The target is a bacterial DUF2971 domain-containing protein.

Target sequence: MRLYHFTSQKYGLLALKQRRLKIARINELNDPFEFLGWNLRDKRVRAFMRNWKNERDREFGIVCFSRKWSHPMLWGHYAEKHHGMAIGFDVPDGNDTYHPVKYRRARLPAPSDREIISADVDDLLLTKFTAWRYESEYRCFSRLADSIHEGNLYFEAFTDELKPVEVIVGDRSTITRADLAEALGDALTHVTSYKARPAFGSFNVVRNKNDTLWR

Starting nanobody binder, numbered sequentially along the chain: EVKLVESGGGLVQPGGSLRLSCAASGFRVGSFWMAWYRQTPGKQRDLVADIKRSGSTDYGDSVKGRFTISRDNTKNTVYLQMNSLKPEDTAVYYCTARGRAPGRLLLEVESWGQGTQVTVSS

Predicted starting complex, target first:
């Protein structure tokens, strides 16, 4: 299946050149509702979730993807207000590494009559409020100890299980064909690239099929 | 279930070569950290070689330049090519894997094969 990673112009070119994606730390996530899929009225549940989040931040990070690329809010929120790019990756079908987010209107009940265990947390890590459904999000949770480490930053390498195949350059981007070719280098010559634009008749982002409009 | 089956061990003369195989099932070798360890009686297991998800490899000092770890994602198998074998390389060789438990999000699993004997004798 194909998954899309949205990023800025600068960090997109860097990711392609270095053939890796930055892993976001759990404590770096800006949405205050991240990982808060449980009803939190119980103080025991709140204390558990704070401790769990801090412990997991030391062990794991997140790489976020979308199943789709045509929704304008993806470009607005995650691609530098349409100046950035979407990178399309082929991942194995039926894999156990890339997980779809489930979208819900209400928080889930926490376990009330037993101890909380790791299996209970799996649903939380993949639960978002339904207002975010337009993302069609997939998540990869990467173990930091097994990742590429440079200073305080961590990265997932491109592999045959995370293979870049498509680059969609935003409508407002200043990225040229030459800039992209330099970042792709000899290793990524198989990557298909094109510029995006707003559709003329719908609220979607589409391929600009007029290749002369992208230098 | 994560399973590892080693093969390719045996008796070989000094200076000889062997290729060990570790056939994996229940997970993809490209998604796991994979390694070879060896153990002589009365001693702890020593790391021989590892291969990370990225394809990056590391080797123990005593085998560097002589042994090569590799993987074949199509056959779901990890190999240890052992060249210029010495009597000191005599041990039981174990394949091990560490990674995300199948069907689980953050739960990790570590699995070990049963081992294959390598004997280097003149």

All structures and binding changes described here come from computational prediction rather than measurement.

## Variant 1: R100→L

On this prediction, R100→L in the binder's CDR3 makes binding stronger. The arginine lies against target F60 and hydrogen bonds to the backbone of target F141. Leucine gives up that bond but packs against target F60, F141 and S142, suggesting that this aromatic patch suits a nonpolar side chain better than a charged one. The variant becomes the parent sequence, on which further mutations are made.

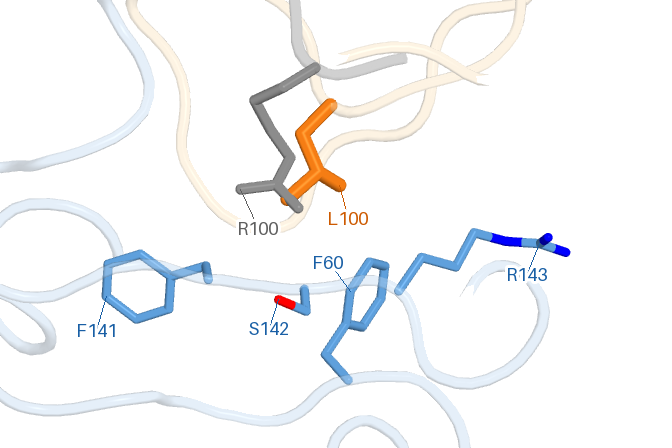
R100→L beside target F60, F141, S142 and R143, with the old side chain in gray, the new one in orange and target residues in blue. These views use one predicted model apiece and draw its polar contacts as dashes; only those that persist from model to model count as bonds in the text.

## Variant 2: G103→H

Following G103→H in CDR3, the target is expected to be bound about as well as by the parent sequence. Glycine only grazes target D96, and histidine does the same, so the added ring finds no new partner. G103 is retained.

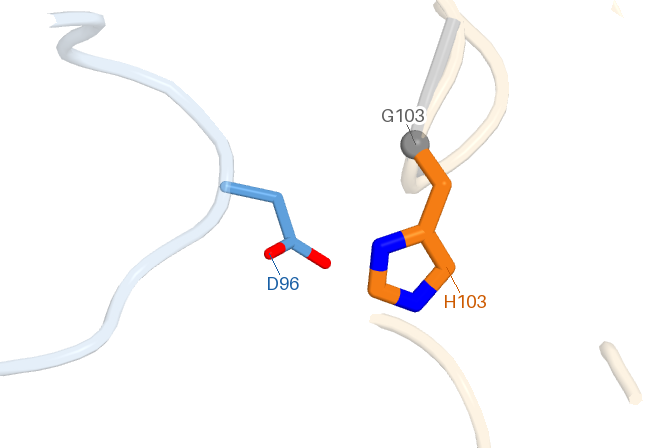
G103→H beside target D96.

## Variant 3: P102→N/G103→F

With P102→N/G103→F in CDR3, the binder is predicted to hold the target less tightly. Phenylalanine reaches target H99, while asparagine loses the proline's light contact with target D96. Proline restricts a backbone and glycine permits unusual turns, so replacing both may disturb the loop, although neither mutation can be blamed alone. The parent sequence is unchanged.

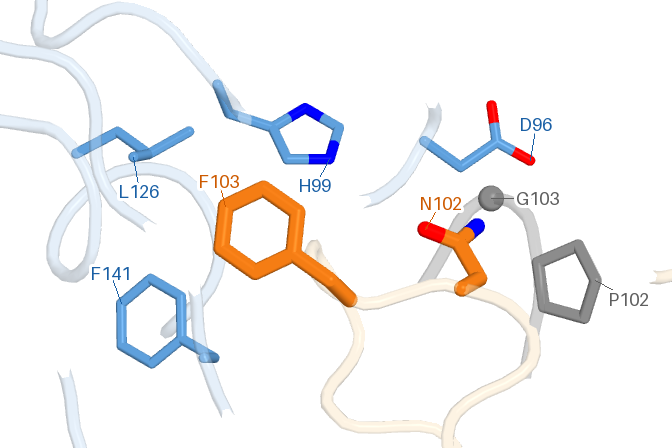
P102→N/G103→F near target D96, H99, L126 and F141, with the old binder laid onto the new pose.

## Variant 4: R28→M/R53→H

The R28→M/R53→H variant shows a large loss of predicted affinity. In the parent sequence, R28 in CDR1 rests on target P92 and forms a salt bridge with target E161, while R53 in CDR2 pairs with target E156. The variant cannot be placed reliably on the target, so its new contacts are unknown. Removing two positive charges that face acidic residues is a plausible cause, but their shares cannot be separated. Both arginines stay.

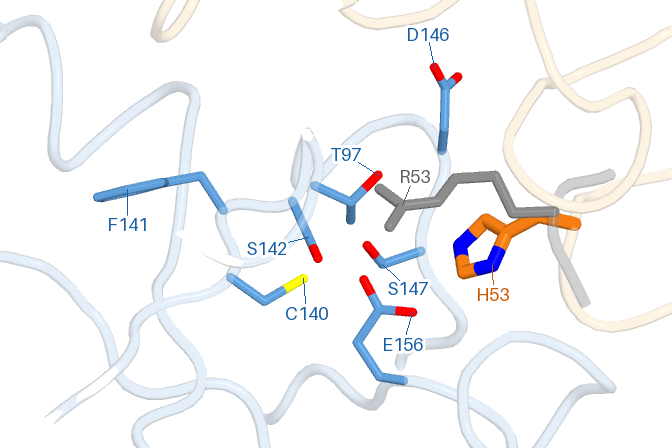
R53→H with nearby target residues, including F141, D146 and E156.

## Variant 5: W33→S

According to the prediction, W33→S in CDR1 makes the binder better at holding the target. The tryptophan has no consistent contact with the target, whereas serine hydrogen bonds to target D146. Binder R98 loses its salt bridge to that aspartate at the same time. A small hydroxyl group appears to suit this spot beside a carboxylate better than a bulky ring does. S33 joins L100 in the parent sequence.

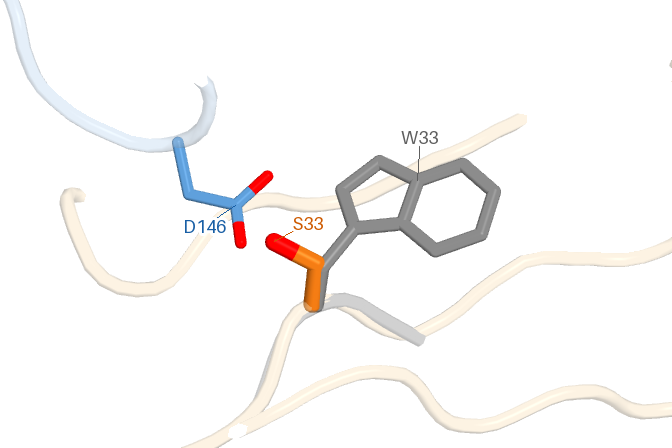
W33→S beside target D146.

## Variant 6: R98→N

The R98→N variant is modelled as associating with the target less readily than the parent sequence. This CDR3 arginine sits near target R143, so removing its charge might seem to relieve a repulsion. Asparagine, however, makes only marginal contact with target R143 and D146. The contacts do not clearly explain the loss, though a longer-range attraction between the binder's arginine and target D146 may contribute. R98 is kept.

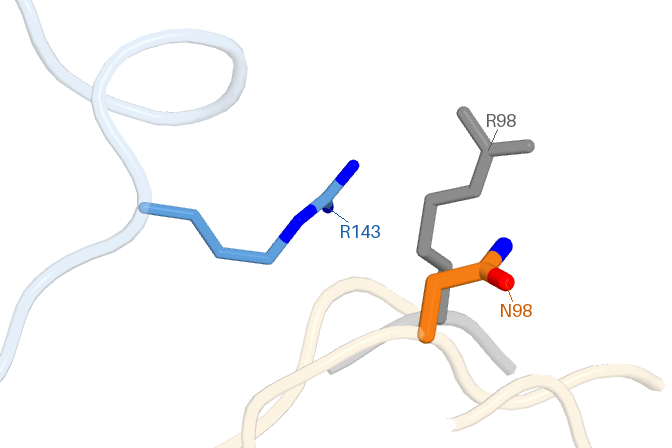
R98→N beside target R143.

## Variant 7: G30→L

In the computed complex, G30→L in CDR1 weakens binding. Glycine scarcely meets target E161, while leucine packs against both T159 and E161 of the target. Nearby, however, binder R28 loses its contact with target P92. The new side chain may alter CDR1 in a way that costs more than its own packing returns, and it is not carried forward.

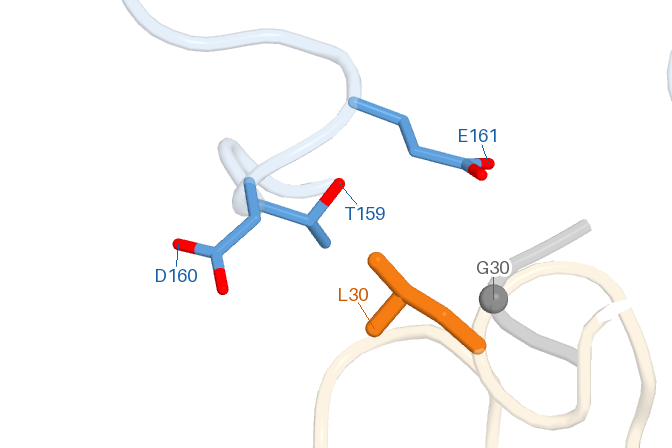
G30→L beside target T159, D160 and E161.

## Variant 8: E108→Q

After E108→Q in CDR3, the target is predicted to be held about as well as by the parent sequence. Glutamate lies against target R143 and forms a salt bridge with it. Glutamine keeps the packing and substitutes a hydrogen bond, while binder R28 gains a salt bridge to target D96. A neutral polar partner for the target's arginine therefore seems adequate. With no clear gain, E108 remains.

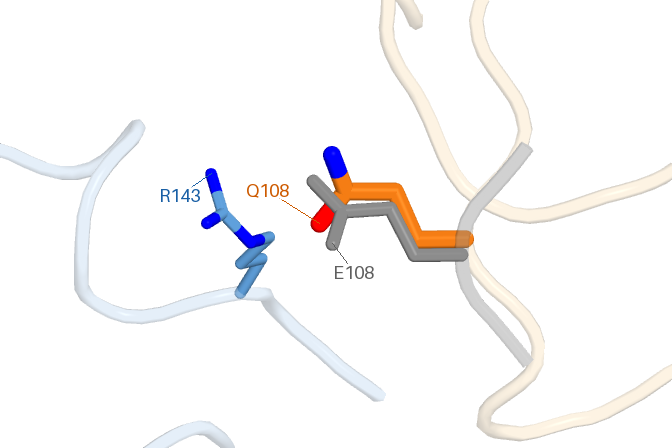
E108→Q beside target R143.

## Variant 9: S33→G

Following S33→G, the binder is expected to bind the target far less tightly. Glycine has no hydroxyl, so the hydrogen bond from CDR1 to target D146 disappears. Binder R104 and L106 also lose their packing against target A119 and R56, respectively. Since serine outperforms both tryptophan and glycine, its advantage probably goes beyond the removal of bulk. The lost bond and a more flexible backbone may both matter here, and S33 is retained.

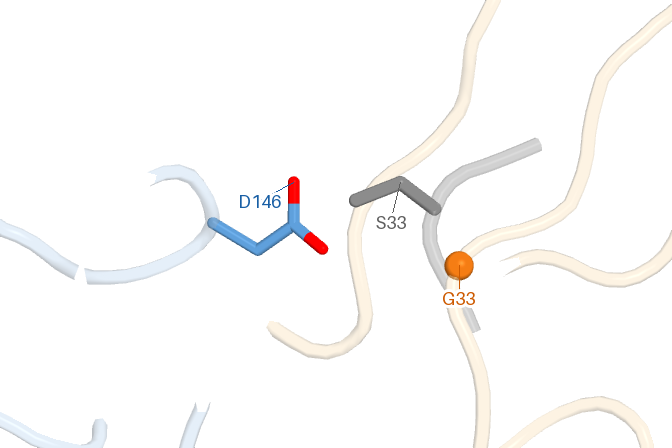
S33→G beside target D146.

## Variant 10: P102→I

The CDR3 mutation P102→I brings a loss of predicted affinity. Proline brushes target D96, but isoleucine finds no lasting contact. Further along the loop, binder R104 loses its salt bridge to target D122, and binder L105 no longer packs against that residue. New contacts appear elsewhere, including a hydrogen bond from binder S31 to target T97, but evidently do not compensate. Proline may serve mainly to shape the loop for its neighbors, and it stays.

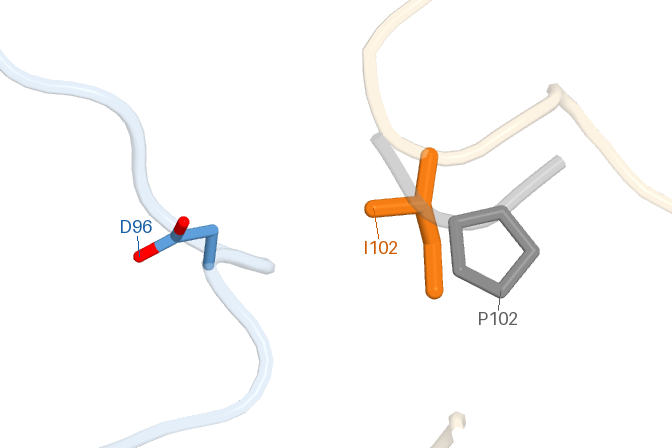
P102→I beside target D96.

## Variant 11: G30→N

According to the prediction, G30→N makes the binder worse at holding the target. Asparagine turns the glycine's faint contact with target E161 into a hydrogen bond, yet binder R28 again comes away from target P92. A polar and a nonpolar replacement thus share both an outcome and a side effect, which suggests that CDR1 benefits from glycine's small size or backbone freedom. G30 is kept.

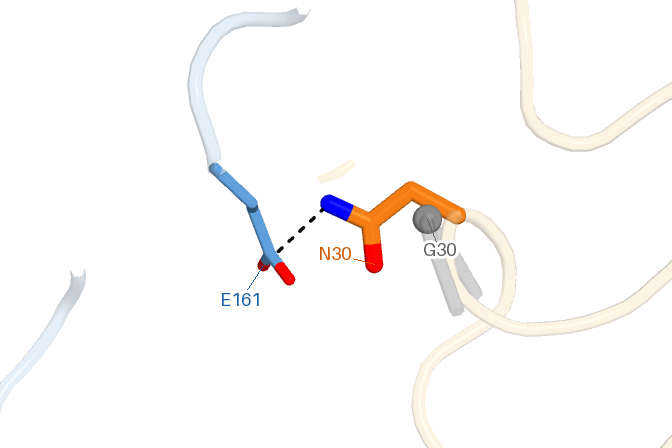
G30→N beside target E161.

## Variant 12: K52→R/L105→I

The K52→R/L105→I variant is predicted to associate with the target more readily than the parent sequence. In CDR2, arginine only skims target D146, as lysine does. In CDR3, isoleucine keeps the leucine's contacts with target H99, D122, L126 and F141 but loses target L125.

These local contacts do not explain the gain, which may arise from adjustments elsewhere. Binder R28 and R98 gain salt bridges to target D96 and D146, respectively, and binder L100 meets target R143, although binder R104 loses its bridge to target D122. Neither mutation can be credited separately, and both enter the parent sequence.

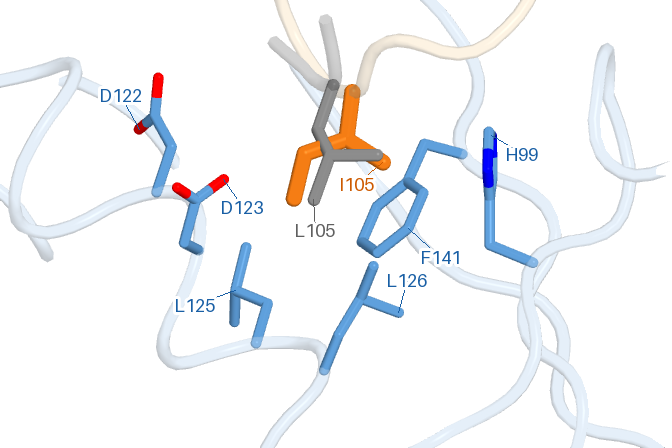
L105→I among target H99, D122, D123, L125, L126 and F141.

## Variant 13: I105→W

On this prediction, I105→W makes binding much weaker. Tryptophan retains the isoleucine's partners, reaches target D123 and hydrogen bonds to the backbone of target D122. Meanwhile, the backbone of binder G103 loses its hydrogen bond to the backbone of target D96, and that of binder R104 loses its bond to target H99. The large ring probably fits only by displacing the adjoining stretch of CDR3. I105 stays in the parent sequence.

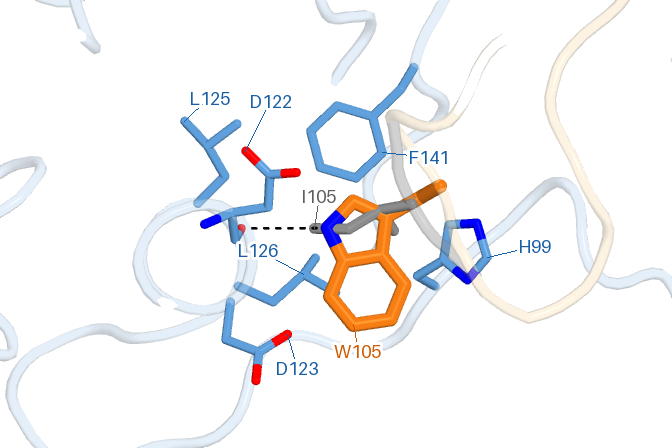
I105→W among target H99, D122, D123, L125, L126 and F141.

## Variant 14: I105→P

With I105→P, the target is expected to be bound about as well as by the parent sequence. Proline trades contact with target H99 for target L125 and still lies against target D122, L126 and F141. Binder R28 loses its bonds to target D96 and T97 without an evident net penalty. This largely hydrophobic site appears to accept compact nonpolar side chains of different shapes. I105 is retained.

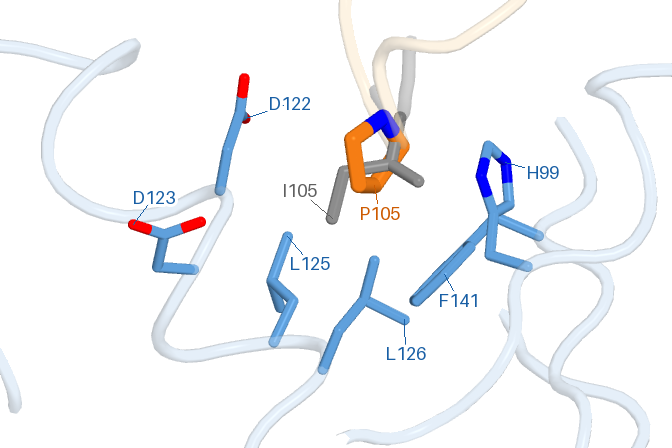
I105→P among target H99, D122, D123, L125, L126 and F141.

## Variant 15: R28→W/S33→H

Following R28→W/S33→H in CDR1, the binder is predicted to grip the target far less tightly. Tryptophan rests on target P92 and N95, but forfeits the arginine's salt bridges to target D96 and E161 and its hydrogen bond to target T97. Histidine hydrogen bonds to target D146, which serine only grazes in the current parent sequence. The backbone bond from binder R104 to target H99 is also lost. Removal of the arginine's polar network is a likely cause, though the paired mutations leave this unproven. Neither is adopted.

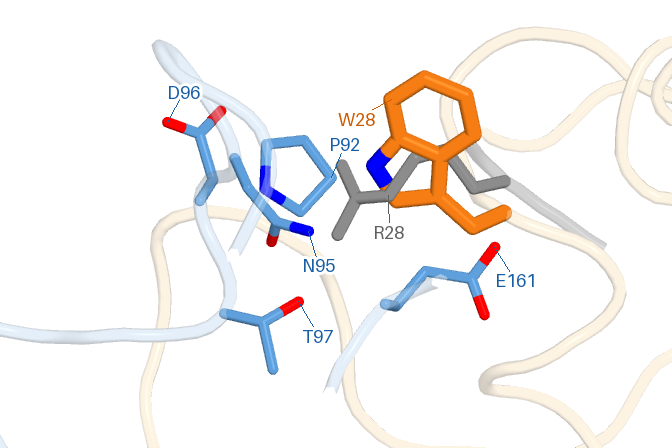
R28→W beside target P92, N95, D96, T97 and E161.

## The final design

The best design is variant 12, which carries W33→S/K52→R/R100→L/L105→I relative to the start. Its predicted binding is far better than that of the starting nanobody, and its interface is modelled with confidence.

Final sequence: EVKLVESGGGLVQPGGSLRLSCAASGFRVGSFSMAWYRQTPGKQRDLVADIRRSGSTDYGDSVKGRFTISRDNTKNTVYLQMNSLKPEDTAVYYCTARGLAPGRILLEVESWGQGTQVTVSS

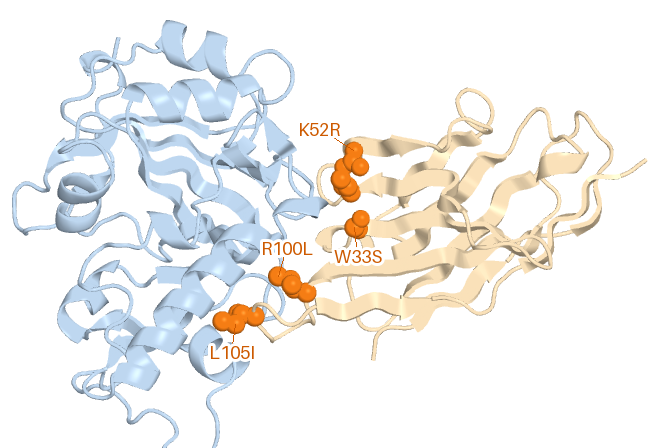
The final complex, with the target in pale blue, the binder in pale orange and the side chains that differ from the start as orange spheres.

The predictions favor a binder whose CDR3 presents nonpolar side chains to the target's hydrophobic surface. Binder L100 and L106 both cover target F60 and F141, while position 105 sits against target L126 and F141 and is best filled by a compact residue such as isoleucine or proline. Keeping binder P102 appears to support this loop, whose backbone at G103 and R104 hydrogen bonds to target D96 and H99.

Around this core, the favored design meets the target's acidic residues with arginines: binder R28 with target D96 and E161, binder R53 with target E156, and binder R98 with target D146. Serine is the preferred residue among those compared singly at binder position 33, and either glutamate or glutamine at position 108 can partner target R143.

The predictions argue against tryptophan at binder position 105, glycine at 33, leucine or asparagine at 30, asparagine at 98, and both double mutations that remove R28. Added contact at one position is worth having only if the neighboring interactions do not pay too much for it.